The target is a type II toxin-antitoxin system RelE/ParE family toxin from Brevundimonas sp.

Target sequence: MNRAVVYTLAAERDLLAIYRFIARDKPDAALAYVTDIREKLESLAEFPMMGRAVGKARLWPVQPNALAKYRVLQREVEIIRIVYAGQGL

Starting nanobody (VHH), numbered sequentially along the chain: EVQLQESGGGLVQAGGSLRLSCAASGRITSSMDMGWFRQAPGKEREFVAEIDLGGGGTYYADSVKGRFTISRDNAKNTVYLQMNSLKPEDTAVYYCAAGDWLSDDYEYWGQGTQVTVSS

Folding the sequences together gives this model.
Amino acid sequence: MNRAVVYTLAAERDLLAIYRFIARDKPDAALAYVTDIREKLESLAEFPMMGRAVGKARLWPVQPNALAKYRVLQREVEIIRIVYAGQGL
Amino acid sequence: EVQLQESGGGLVQAGGSLRLSCAASGRITSSMDMGWFRQAPGKEREFVAEIDLGGGGTYYADSVKGRFTISRDNAKNTVYLQMNSLKPEDTAVYYCAAGDWLSDDYEYWGQGTQVTVSS
């Protein structure tokens, strides 16, 4: 049985920031990019150990220029943060 | 580089409370975690609690969940561990730790503060 994928408030804010950064010039591309990130993160429900362990969390390159920090819990995979290289992080 | 200084340890009776502080100096970023670990004599150091400095929330070891609370003072680069309902099993040296989760695990460590819980 697959775990649910859930997002922290900070992860939702990270996604919004990524969207807004891209959307300044390319709003359709921004929506497509963030939608693709969410779709790819759903694969962690089935394959939660794909990311590299860092302390009590894991890192997974959901896109070539985006990293997701997440944690595997008993009934859910919690997306903690999402970092986009285009924002200088 | 980051330097960490723990304080607030001491002797307390079972059932009591204690609050540890960890003051951080140096370069603290939103991609860092801070946390608490503890080590009892003859045992391996174990994870207690952590907080994502960029707002990703907190995480606790099962053995302390519901009794301990990690928190942060935004103004002072200080992280706290509020320890309630203390048990003799909580007796250990408590270490503050910090690390940038983009590059590595916890890299910076404090000197430790002793917590002793008596019956």

All structures and effects on binding here are computed predictions, not measurements.

## Variant 1: position 104

For this binder, D to S at position 104 is predicted to help binding. In the starting design, this CDR3 aspartate only grazes the target's V54, and the serine makes no consistent contact at all, so the contacts don't explain the gain. Possibly it helps to remove a charge from beside a hydrophobic side chain. S104 is carried forward into the template, meaning the best design so far, on which each new variant is built and against which it is compared.

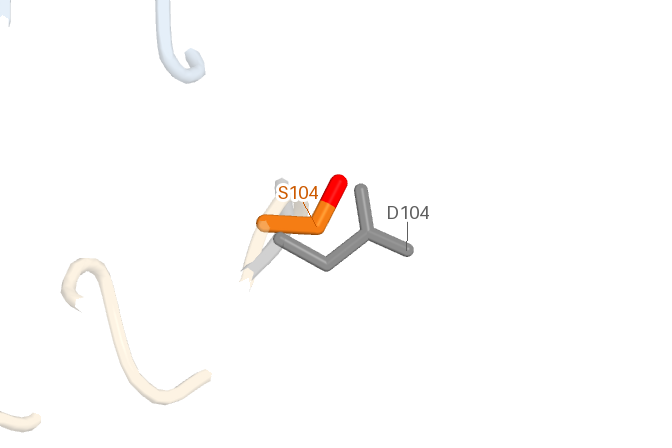
D to S at position 104, with the old side chain gray and the new one orange; target residues, blue in close-ups, are too distant to appear here. Here and below, any dashes link polar atoms that lie close in one sampled model; the discussion ignores those that don't recur across predictions.

## Variant 2: position 101

W to L at position 101 is worth a look, because it severely impairs predicted binding. The CDR3 tryptophan rests against the target's L59, K69, R81 and V83, whereas the leucine variant cannot be placed on the target with confidence. Leucine is still hydrophobic, but it probably lacks the broad face needed to span both the nonpolar residues and the long stems of the basic ones.

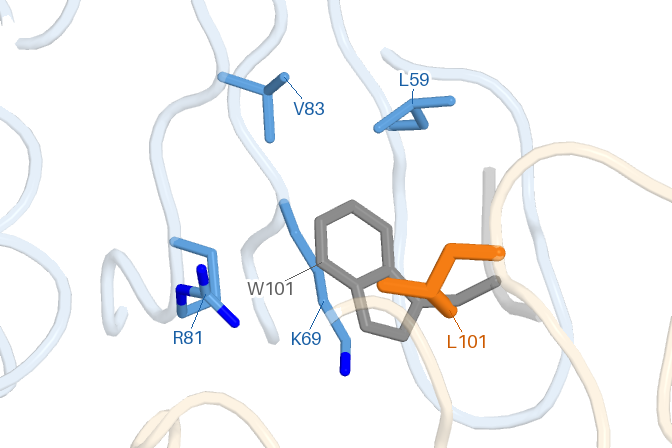
W to L at position 101, overlaid on the template's pose, with target residues L59, K69, R81 and V83.

## Variant 3: position 55

With G to S at position 55, the modelled bond with the target is much weaker than in the template. This CDR2 glycine just brushes the target's A10, yet adding even a small side chain leaves no reliable binding mode. There may be no room for one, or the loop may need backbone angles that only glycine adopts easily.

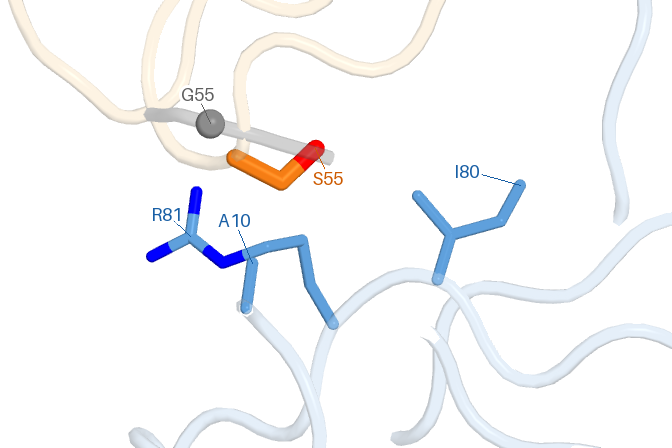
G to S at position 55, overlaid on the template's pose, with target residues A10, I80 and R81.

## Variant 4: position 59

In this nanobody, Y to Q at position 59 is expected to hinder binding greatly. The CDR2 tyrosine lies against the target's K56 and R71, and with glutamine no convincing complex emerges. Aromatic rings suit lysine and arginine, offering a flat surface for their carbon stems and an electron-rich face for their charges. Glutamine can form hydrogen bonds but presumably cannot replace that packing.

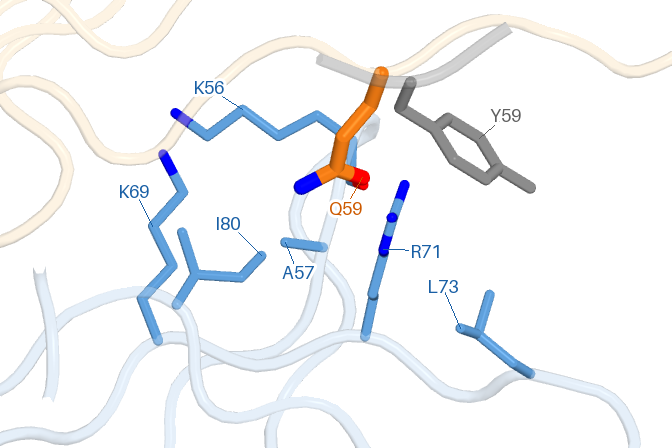
Y to Q at position 59, with target residues including K56, K69, R71 and L73.

## Variant 5: position 101

W to Y at position 101 deserves a look, because it impairs computed binding. Tyrosine keeps the packing against the target's L59, K69 and V83, but hydrogen-bonds to R81 where tryptophan packed against it. Elsewhere, the salt bridge between binder E50 and target R71 disappears.

An aromatic ring seems to preserve the binding mode in a way leucine does not, although the new hydrogen bond apparently fails to cover the losses. The template keeps W101.

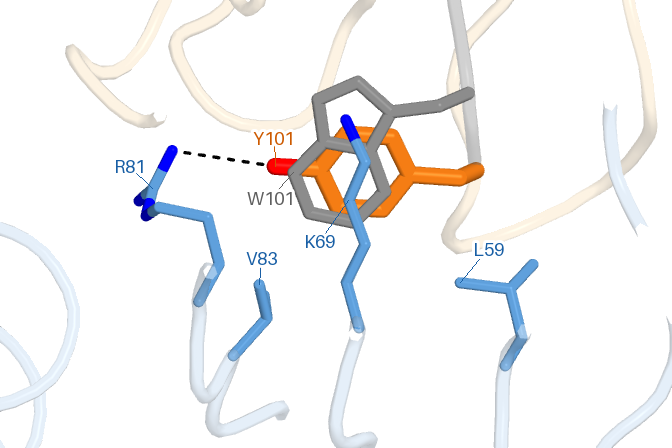
W to Y at position 101, with target residues L59, K69, R81 and V83.

## Variant 6: position 59

In the variant with Y to W at position 59, predicted binding is far weaker than in the template. The tyrosine's packing against target K56 and R71 gives way to a complex too uncertain to interpret. Being aromatic is evidently not enough here. The larger indole may fit this space poorly, and it also lacks tyrosine's hydroxyl.

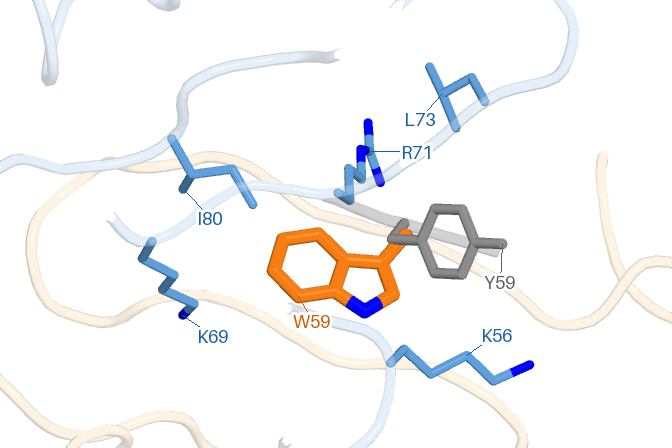
Y to W at position 59, with target residues K56, K69, R71, L73 and I80.

## Variant 7: position 52

For this binder, D to G at position 52 sharply hinders modelled binding. The CDR2 aspartate forms salt bridges with the target's K69 and R81 and also packs against R81. With glycine, the nanobody has no well-defined position on the target. The likely cause is losing a carboxylate that pairs with two positive charges, though extra flexibility in an already glycine-rich loop could contribute.

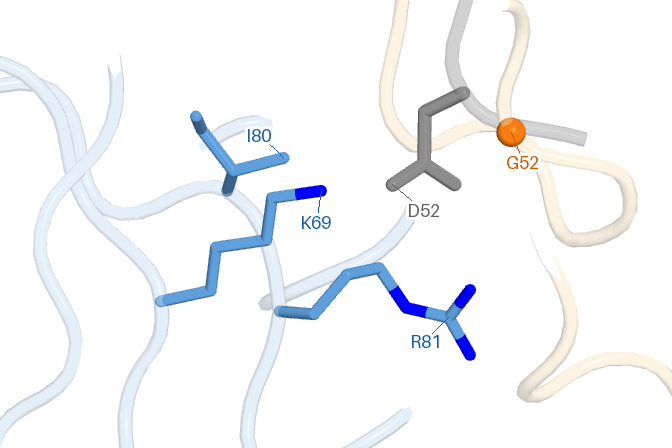
D to G at position 52, with target residues K69, I80 and R81.

## Variant 8: position 102

L to D at position 102 is worth noting, because it is predicted to impair binding badly. The CDR3 leucine makes only glancing contact with the target's L59, L67 and V83, but the aspartate variant yields no trustworthy arrangement. Those neighbours are all hydrophobic, so a carboxylate would probably have to shed water without gaining a partner. The target's many basic residues don't make an acid welcome everywhere.

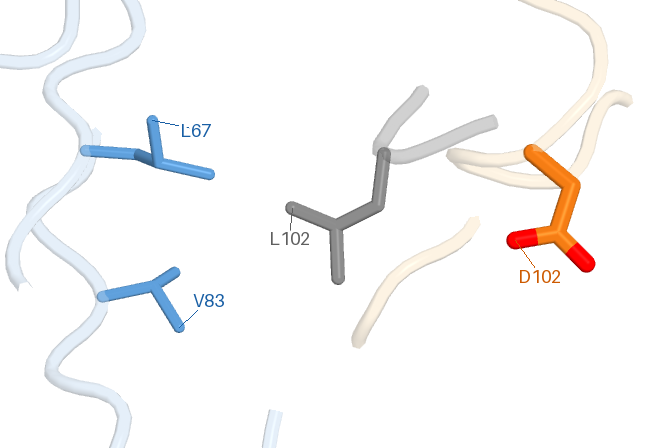
L to D at position 102, overlaid on the template's pose, with target residues L67 and V83.

## Variant 9: position 56

With G to Q at position 56, the computed bond with the target is much weaker than the template's. This CDR2 glycine sits lightly against the target's T8, A10, I80 and R81, and glutamine leaves the binding mode unresolved. Glycine's contacts can look faint simply because it has no side chain, and here the backbone may pass too close to the target to accommodate one.

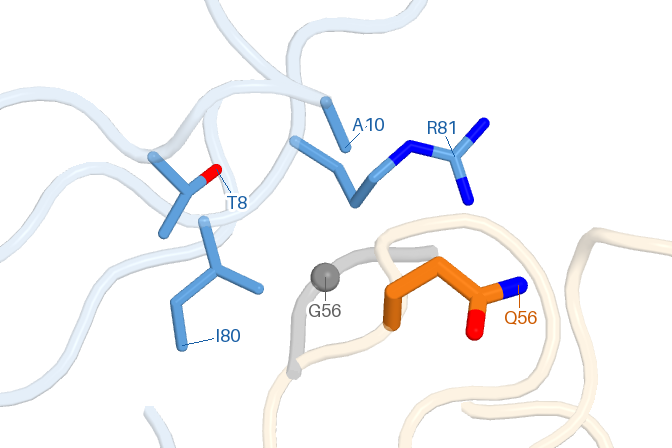
G to Q at position 56, overlaid on the template's pose, with target residues T8, A10, I80 and R81.

## Variant 10: position 30

For this nanobody, S to Q at position 30 is predicted to hinder binding. Both versions of this CDR1 residue make a backbone hydrogen bond to the target's R81, so the contacts give no reason for the drop. The shorter serine may simply suit the loop's shape better, and it stays in the template.

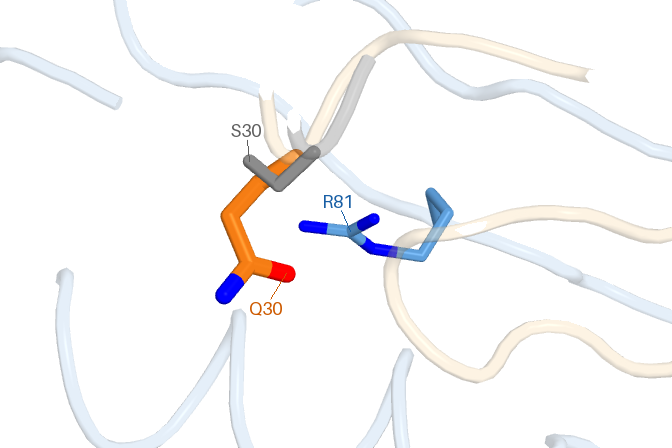
S to Q at position 30, with target residue R81.

## Variant 11: position 105

D to P at position 105 is worth a look, because it greatly improves predicted binding. The CDR3 aspartate hydrogen-bonds to the backbone of the target's G55. Proline gives up that bond and instead nestles against target V54 and G55.

A compact nonpolar ring is a plausible match for a valine and the open backbone of a glycine. Proline also restricts its own backbone, which may hold CDR3 in a shape suited to binding. P105 joins S104 in the template.

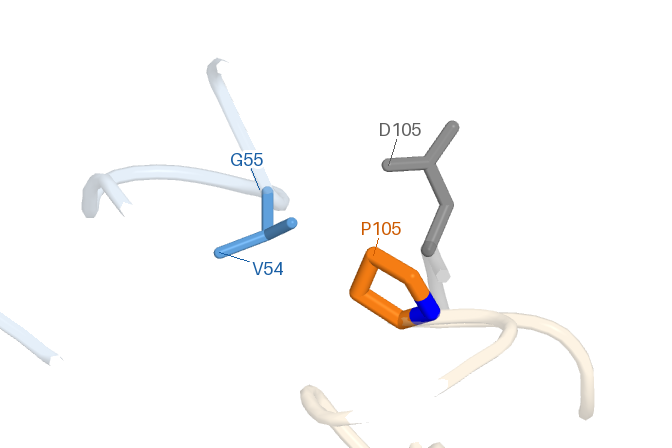
D to P at position 105, with target residues V54 and G55.

## Variant 12: position 55

In the variant with G to L at position 55, expected binding is far weaker than in the updated template. The binder's glycine skims target A10, while leucine produces no dependable fit. A hydrophobic side chain might seem a good partner for alanine, but it fares poorly, as the small, polar serine does. That points to crowding or backbone geometry more than polarity.

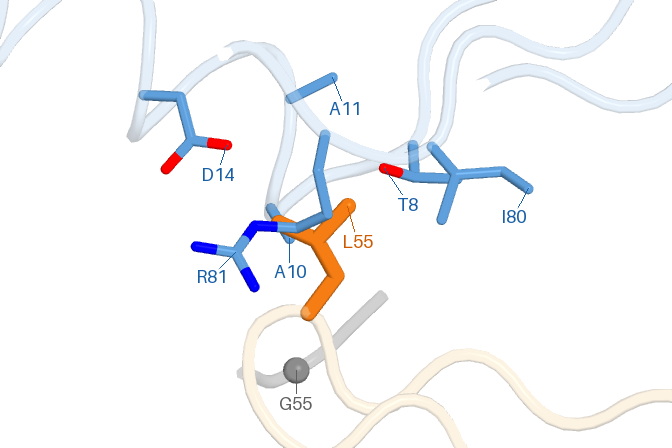
G to L at position 55, overlaid on the template's pose, with target residues including A10, D14, I80 and R81.

## Variant 13: position 56

For this binder, G to Y at position 56 strongly hinders computed binding. Glycine's light contact with target T8, A10, I80 and R81 is replaced by an uncertain placement of the whole nanobody. A ring could in principle pack against isoleucine or arginine, but as with glutamine, the loop probably cannot take the bulk and stay in position.

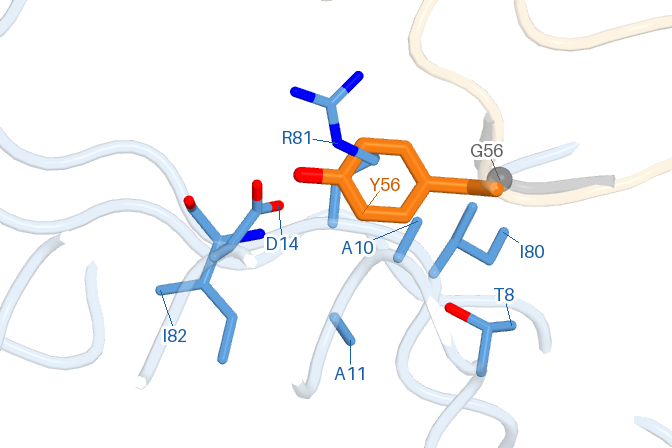
G to Y at position 56, overlaid on the template's pose, with target residues including T8, A10, I80 and R81.

## Variant 14: position 59

Y to F at position 59 merits attention, because it impairs modelled binding. Phenylalanine lies against the target's K56 and R71 just as tyrosine does, and the penalty is milder than with glutamine or tryptophan. Together, these mutations suggest that a ring of this size maintains the fit while the hydroxyl adds something further. No specific hydrogen bond accounts for that, though a polar tip may suit the charged surroundings.

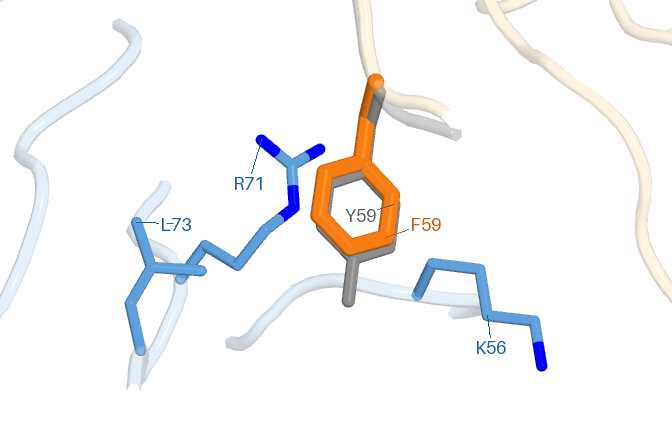
Y to F at position 59, with target residues K56, R71 and L73.

## Variant 15: position 54

With G to L at position 54, the predicted bond with the target is far weaker than in the template. This CDR2 glycine has only marginal contact with target A10 and R81, and the leucine variant settles into no credible complex. So little direct contact hardly explains so large a loss. Like the glycines that follow it, this one may be needed for the loop to turn properly.

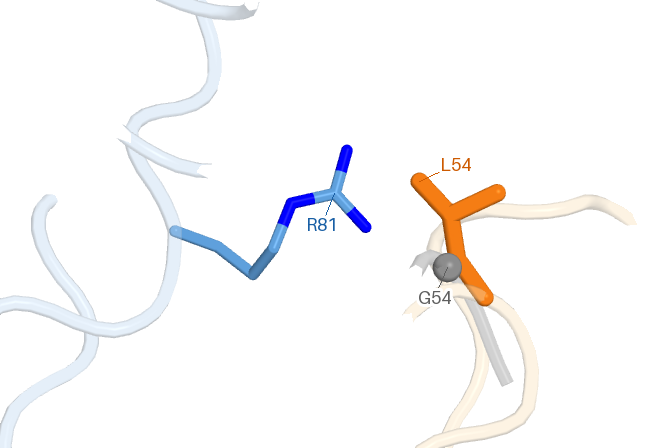
G to L at position 54, with target residue R81.

## Variant 16: position 56

In this nanobody, G to N at position 56 is expected to hinder binding severely. Where glycine grazes target T8, A10, I80 and R81, asparagine leaves no clear binding mode. Asparagine is often the best substitute for glycine in turns with unusual backbone angles, so this result hints that space is limiting, without ruling out a role for loop geometry.

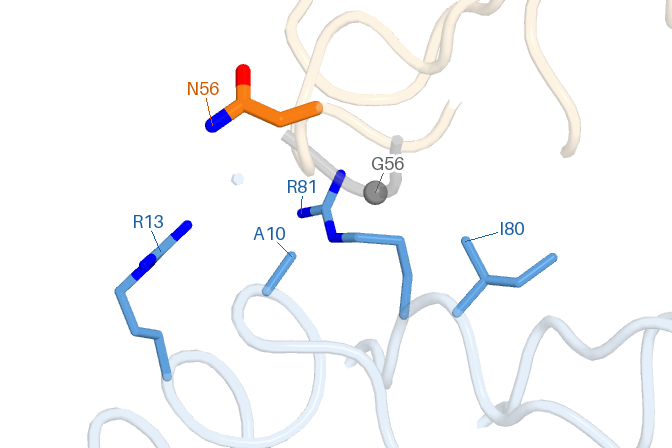
G to N at position 56, overlaid on the template's pose, with target residues A10, R13, I80 and R81.

## Variant 17: position 56

G to T at position 56 is worth noting, because it heavily impairs predicted binding. The glycine lies beside target T8, A10, I80 and R81, but the threonine variant cannot be positioned reliably. Threonine branches right next to the backbone, which could both crowd the target and strain the turn. With glutamine, tyrosine and asparagine also faring badly, the simplest reading is that this position favors having no side chain.

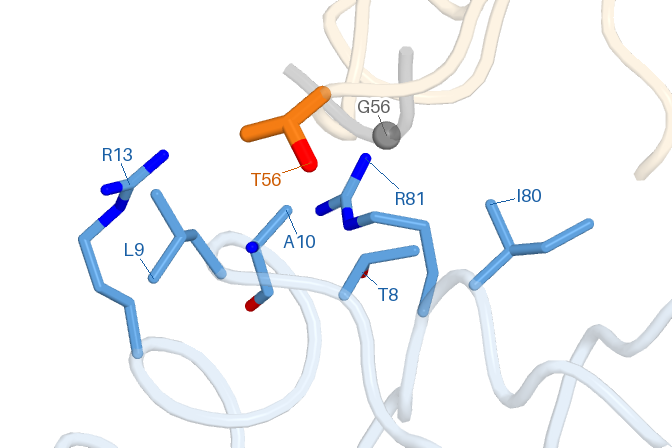
G to T at position 56, overlaid on the template's pose, with target residues including T8, A10, I80 and R81.

## The final design and what the target wants

The best design carries two CDR3 mutations, D to S at position 104 and D to P at position 105. It is predicted to bind far better than the starting nanobody, although confidence in its modelled interface is only moderate.

Final sequence: EVQLQESGGGLVQAGGSLRLSCAASGRITSSMDMGWFRQAPGKEREFVAEIDLGGGGTYYADSVKGRFTISRDNAKNTVYLQMNSLKPEDTAVYYCAAGDWLSSPYEYWGQGTQVTVSS

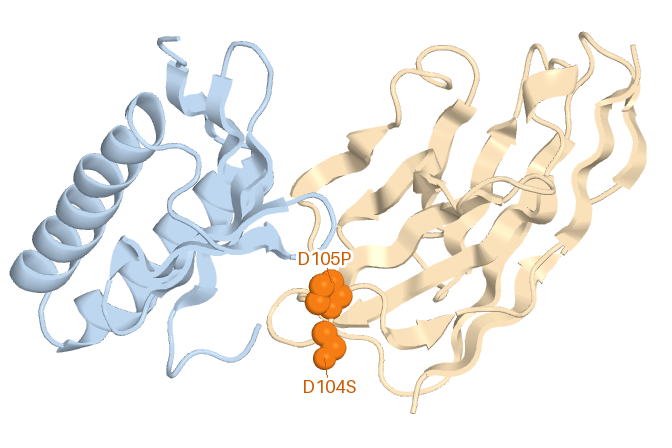
The whole final complex, with the target pale blue, the binder pale orange and the mutated side chains S104 and P105 as orange spheres.

The predictions favor a binder that meets this target's basic strands with well-placed acids. Binder D52 bridges to target K69 and R81, and removing its side chain is very costly. Binder D33 and E50 pair with target K69 and R71 respectively, though neither is tested by mutation.

They also favor aromatic residues of a particular size. Tryptophan is the best of those tried at binder position 101, where it spans target L59, K69, R81 and V83. Tyrosine is preferred at binder position 59, against target K56 and R71, and the untested framework residue F47 also rests on target K56. In CDR1, serine does better than glutamine at position 30, which makes a backbone hydrogen bond to target R81.

Where CDR3 faces nonpolar surface, uncharged residues come out ahead. In the final design, binder L102 packs against target L59 and binder P105 against target V54 and G55, while S104 is preferred to aspartate without making a stable contact.

The predictions argue against acids at binder positions 102, 104 and 105, against swapping W101 or Y59 even for the similar aromatics tried, and against adding side chains to the binder's G54, G55 and G56. Those glycines hardly contact the target, yet every replacement tried causes a large loss in predicted binding.